Engineer: The target is the arginine repressor from Actinomycetaceae: MSVSIPTTRAARQARIIAVVETTTVSSQGQLRRLLQEQGIAVTQATLSRDLEELRAYKEHNSAGQRVYRIPAVNDLAVADNGVRAQLNRWARELLVSAQHAENQIVLRTPPGAAQLLASSLDRAVIDGVLGCIAGDDTVLVITASAERAVELKGELLDTAHARSTEDAS

The starting binder is a nanobody of 118 residues: EVQLVESGGGLVQPGGSLTLSCAASGFTVSSYFMAWYRQAPGKKRELVAAIAGDDIAGYMDSVKGRFTISRDNAKNSVYLQMNSLRAEDTAVYYCARPSDLRTGELSWGQGTLVTVSS

The predicted pose of the binder on its target:
């Protein structure tokens, strides 16, 4: 049974990117219909602002059609200030350990830092995360399923492993 | 050996401003996570602001919009600009860096006292 949730700006924009990358999209009307088919209702004004924020542009494809493109992350500076980039950054800097039990993930941080990490998790609006609570050095993350907890724990630990490979400099 | 020396504390009236400095030695502050903590009388030491190795800053809600953390690599120093100070900002302020990445242990300076009082 599905649970209805509000569509956030971050989640909506991620969906726009995915649609544009996997489908030939030649107009905002077409994009709006494709999003609606995926359960995302947006006004034309909201969609136009999203495309502007994503720096979407049109170019000709190999068939000569004018289609939407969104600049690839690899074509842009990696040090953007997006909410996901901030989560990855604070996880890299603050995550000491992560464990899971059922649909719960327990994250450990340096003293006093749990709230900073938890705030970045909340703002990222991660799919399958219901929310989190921070103590002093502990963050409890509640996920929609045990499988999601295992998945997300691994993703967060991979970010921390990237930190551990920066030892000599 | 790693040393962190905080300075710039003092007595200031509500609404006033102070700049705290943290001079580091035994390592370079560039590319390191650095943080300011504070400890009010009778309370636990708490995080105030942090700066990641790439200079992205994070703030606790109680100081957001009023405090700014920054780094000056040429002086091997970290700063905390405190504006719109309130009585509840009265505390000993500590500069910190990681000392053991696997445990999350931090190295601290000796602290500098900030008193906000009329």

Where does it sit?

Analyst: On a mostly helical patch of the target. Numbering runs sequentially along each chain, with no antibody scheme. All structures and binding effects here are computed, so experiments could show something different.

The binder's CDR1 and CDR2 loops meet a target helix carrying R89, W90, E93 and L94, while CDR3 lies against the target loop at P110 and P111. The framework helps too: binder Y37 hydrogen-bonds to the backbone of target P111, and binder L47 and M60 rest on target L116.

Engineer: Binder A57, in CDR2, just grazes target W90. If we make A57L, do we lose affinity?

Analyst: Yes, predicted affinity falls sharply, and the binder has no reliable placement. Leucine probably needs more room than there is beside the tryptophan. The start remains the working design.

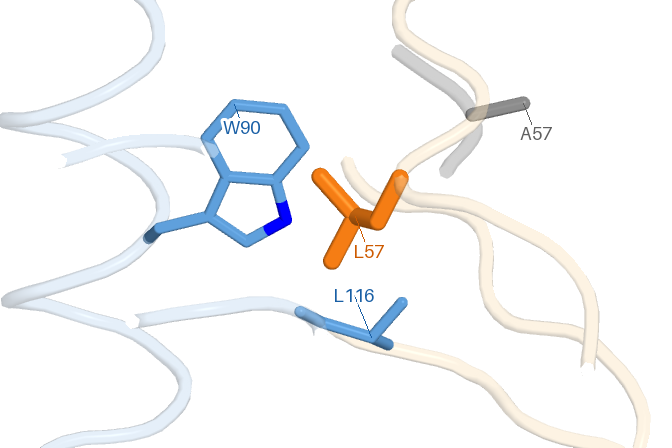
A57L beside target W90 and L116, with the old side chain gray, the new one orange and target residues blue. In every panel, a dashed line is a polar contact in that particular model; the text follows the consensus of the predictions, so the two can differ.

Engineer: Binder G104, in CDR3, lightly brushes target V96, P110 and P111. Should G104D be considered a gain-of-binding variant?

Analyst: No, it is predicted to lose a great deal of binding, so glycine stays. No dependable pose emerges. A side chain may crowd this spot, and burying a charge against nonpolar residues would add to the cost.

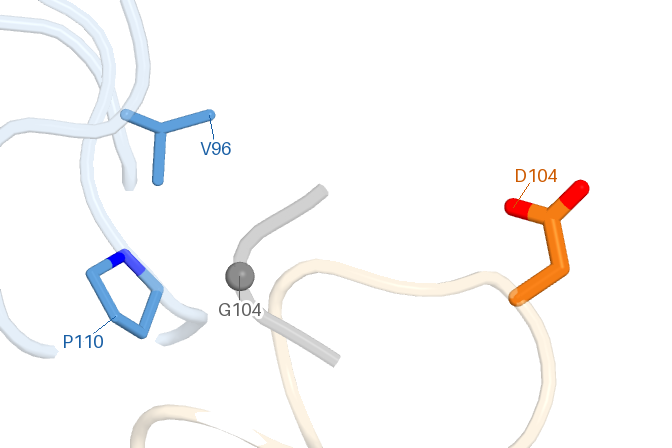
G104D laid onto the earlier design's pose, with target V96 and P110.

Engineer: Isoleucine would offer those same neighbours a nonpolar group. Is G104I worth pursuing for binding?

Analyst: No, it is expected to bind far worse, and its position is also uncertain. Since charged and nonpolar replacements both fail, the likelier issue is space, or a backbone shape that only glycine adopts easily. We keep G104.

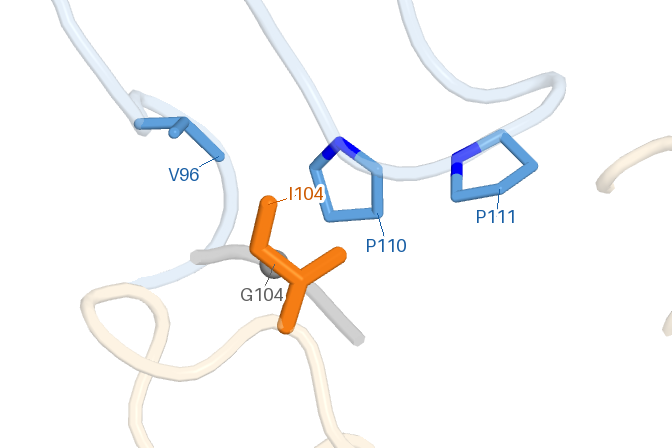
G104I with target V96, P110 and P111.

Engineer: Binder I56, in CDR2, rests against target R89. Does I56L cost us affinity?

Analyst: No, we gain predicted affinity, and this becomes the working design. L56 keeps the contact with R89 and also reaches target Q86 and W90. Leucine is the same size as isoleucine but branches farther from the backbone, which seems to fit this helix face better.

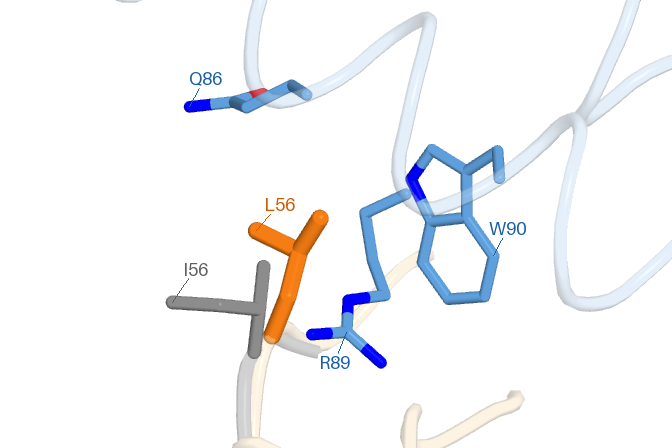
I56L with target Q86, R89 and W90.

Engineer: Binder F33, in CDR1, sits against target W90, E93 and L94. Does F33K count as a gain of binding?

Analyst: No, the computed loss is large, and F33 stays. The complex has no trustworthy arrangement. Lysine could in principle pair with E93, but it is probably a poor substitute for a ring covering tryptophan and leucine.

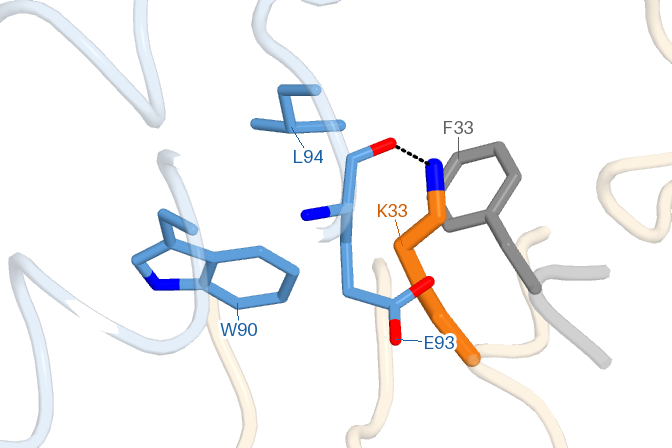
F33K with target W90, E93 and L94.

Engineer: Binder L101, in CDR3, leans on target R163, near the chain's end. Is L101K worth pursuing?

Analyst: Yes, it is predicted to bind better, and it joins I56L in the working design. K101 has no consistent target partner in this design, so the contacts don't explain the gain. Lysine may simply suit a partly exposed position better than leucine.

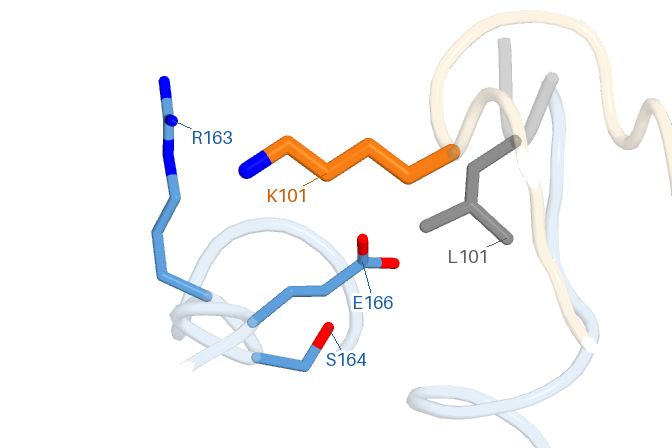
L101K with target R163, S164 and E166.

Engineer: Binder S30, in CDR1, has no regular contact with the target, while L106, in CDR3, lies on target P110 and P111. If we make S30T/L106E, do we lose affinity?

Analyst: Yes, modelled affinity drops steeply, and neither edit is kept. The binder finds no convincing pose. Putting a carboxylate against two proline rings is a plausible cause, but the edits come together, so their effects can't be separated.

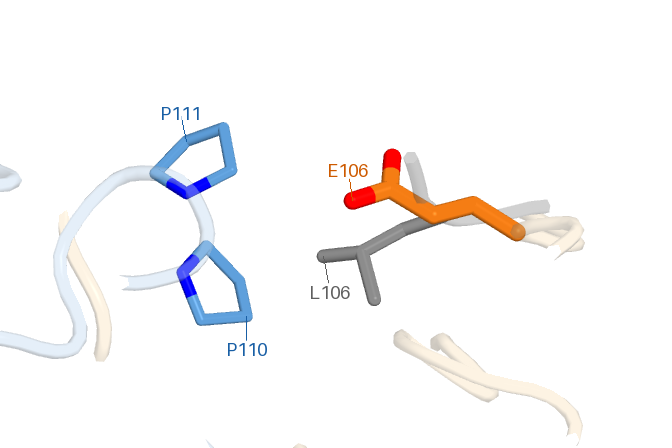
L106E with target P110 and P111.

Engineer: Binder G53, in CDR2, hydrogen-bonds through its backbone to target E93. Should G53S be considered a gain-of-binding variant?

Analyst: No, predicted binding is about the same, so the working design keeps glycine. Serine preserves the backbone bond and adds one from its hydroxyl to E93. That bond may only repay the cost of taking both groups out of water.

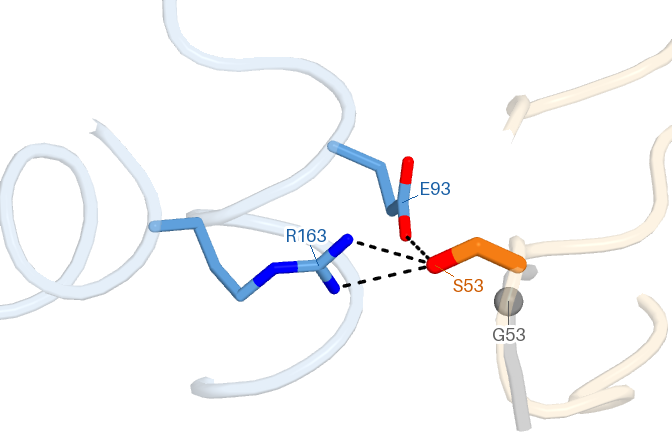
G53S with target E93 and R163.

Engineer: Binder G58, also in CDR2, makes only glancing contact with target W90 and L116. Is G58L worth pursuing for binding?

Analyst: No, it binds far worse in the prediction, and we leave it out. Its placement is too uncertain to read contacts from. As at neighbouring position 57, light contact may mean the chains already lie too close to admit a leucine.

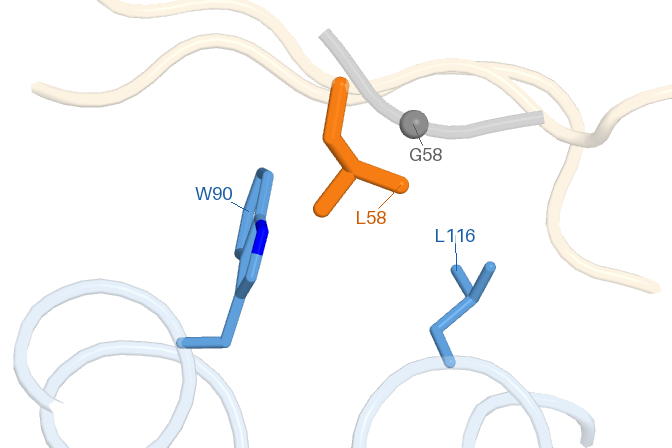
G58L with target W90 and L116.

Engineer: Back to binder F33, against target W90, E93 and L94. If we stay hydrophobic with F33I, does affinity fall?

Analyst: Yes, predicted affinity falls a long way, so phenylalanine remains. I33 touches the same residues, but other contacts go: binder A52 leaves target W90, binder G53 loses its bond to target E93, and binder L106 leaves target P110. Together with F33K, this suggests that the broad, flat ring helps seat the surrounding loops.

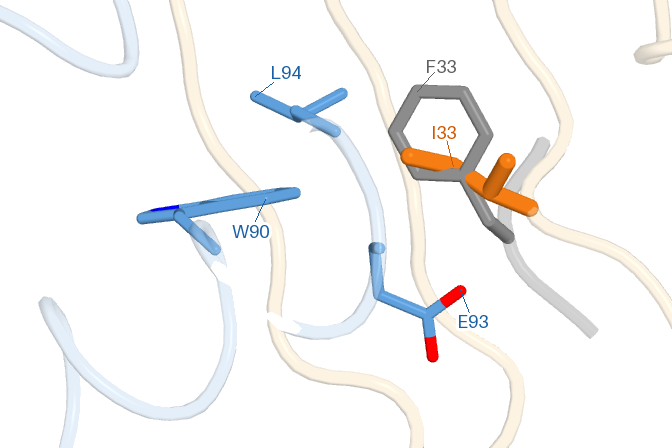
F33I with target W90, E93 and L94.

Engineer: Binder G53 has its backbone bond to target E93, and binder P98, in CDR3, has no lasting target contact. Is G53S/P98L a gain-of-binding variant?

Analyst: Yes, it gains predicted binding, and both edits enter the working design. S53 again adds a bond to E93, and L98 settles against target P110. Meanwhile binder L47, A50 and L106 lose touch with target A113, W90 and P110, respectively. Because G53S alone is about neutral on the same background, the gain probably comes from leucine covering the proline, alone or in concert with the serine.

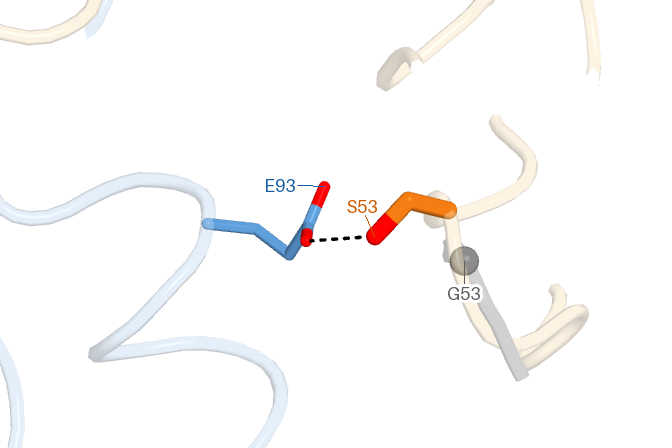
G53S with target E93.

Engineer: Binder S53 now holds target E93 through both backbone and side chain. Is S53E worth pursuing?

Analyst: No, it is expected to bind worse, so serine stays. E53 still touches E93 but loses the hydrogen bonds, and it puts negative charge near target E93 and D167. Binder K101 gains a salt bridge to E93, apparently too little to offset the lost bonds and the repulsion.

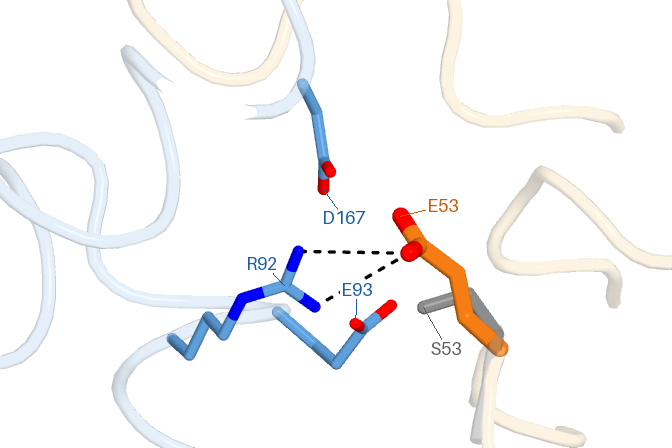
S53E with target R92, E93 and D167.

Engineer: Binder G104 still only skims target V96, P110 and P111. If we make G104I in the present working design, do we lose affinity?

Analyst: Yes, computed affinity again falls heavily, and glycine is retained. This time the isoleucine has a defined place against all three residues, so the contacts alone don't account for the loss. Fitting it in may strain the loop, consistent with the other replacements here.

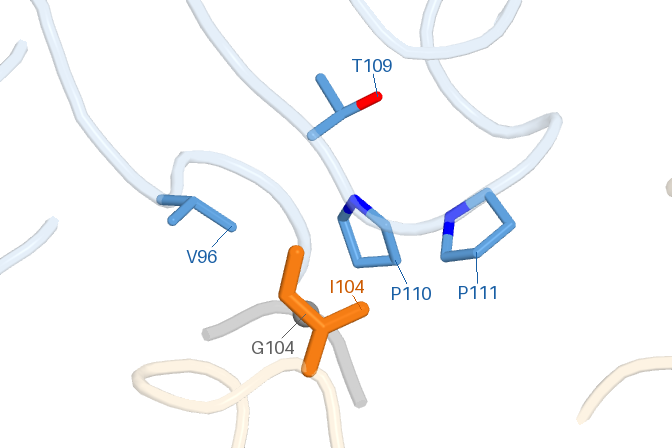
G104I with target V96, T109, P110 and P111.

Engineer: Binder A52, in CDR2, nestles against target W90 and E93. Should we regard A52R as a gain of binding?

Analyst: No, it is predicted to lose binding, and we keep alanine. R52 lies along target R89, W90 and E93, bonds to the R89 backbone and forms a salt bridge with E93. Binder K101 also pairs with E93. However, the new charge sits near target R89 and R92, and binder S53 loses its bonds to E93. Those costs seem to outweigh the additions.

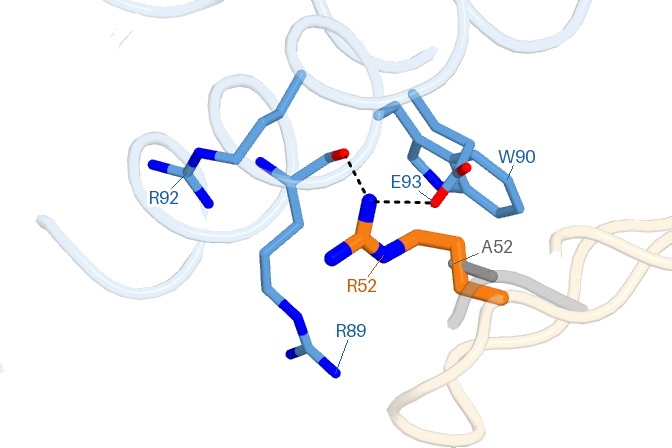
A52R with target R89, W90, R92 and E93.

Engineer: Binder D54, in CDR2, forms a salt bridge with target R89. Is D54Y worth pursuing for binding?

Analyst: No, modelled binding is weaker, so aspartate stays. Tyrosine rests against R89, but the salt bridge is gone. An opposite charge appears to serve this arginine better than an aromatic ring does.

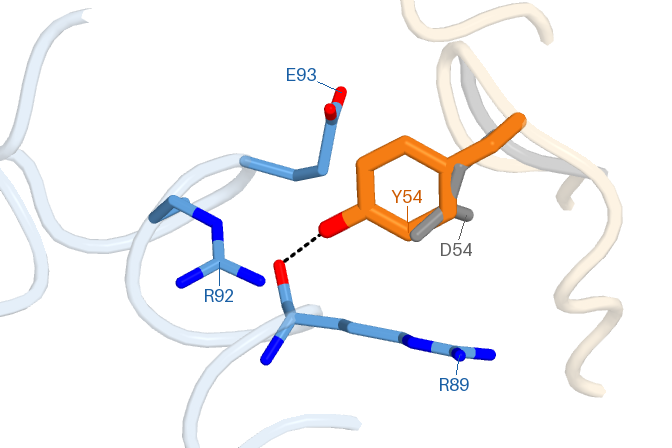
D54Y with target R89, R92 and E93.

Engineer: Which design ranks highest overall?

Analyst: The one carrying G53S/I56L/P98L/L101K. It is predicted to bind far better than the start, and its interface is modelled with confidence. Its sequence is: EVQLVESGGGLVQPGGSLTLSCAASGFTVSSYFMAWYRQAPGKKRELVAAIASDDLAGYMDSVKGRFTISRDNAKNSVYLQMNSLRAEDTAVYYCARLSDKRTGELSWGQGTLVTVSS

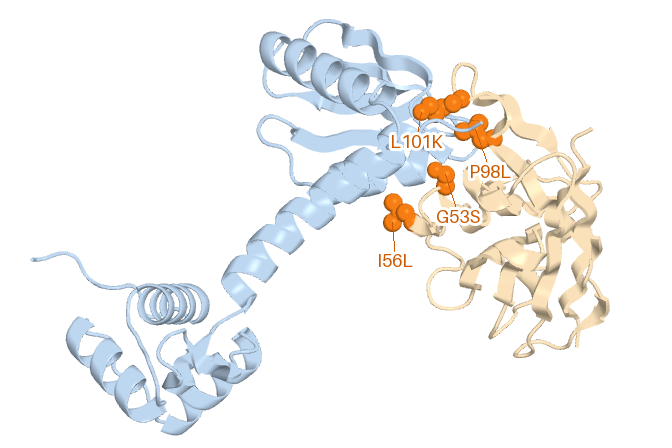
The whole final complex, with the target pale blue, the binder pale orange and side chains that differ from the start as orange spheres.

Engineer: So what does this target want from a binder?

Analyst: Along the target helix, the predictions favor an aromatic ring at binder position 33, over target W90 and L94, and leucine at binder 56, across target Q86, R89 and W90. Polar partners surround that core. Binder D54 pairs with target R89, and binder S53 bonds to target E93, though glycine does about as well when compared directly. Lysine is preferred to leucine at binder 101, and in the final design it touches target E93 and bonds to the backbone of target R92.

At the target's proline loop, the favored design has binder L98 on P110 and binder L106 on P111, though the evidence for both comes from paired edits. Binder Y37, L47 and M60 supply framework contacts, but no edit tests them.

The predictions also favor keeping binder A52, A57, G58 and G104 small. They argue against adding bulk there, replacing the F33 ring, giving up the D54 charge, or placing like charges beside the target's E93, R89 and R92.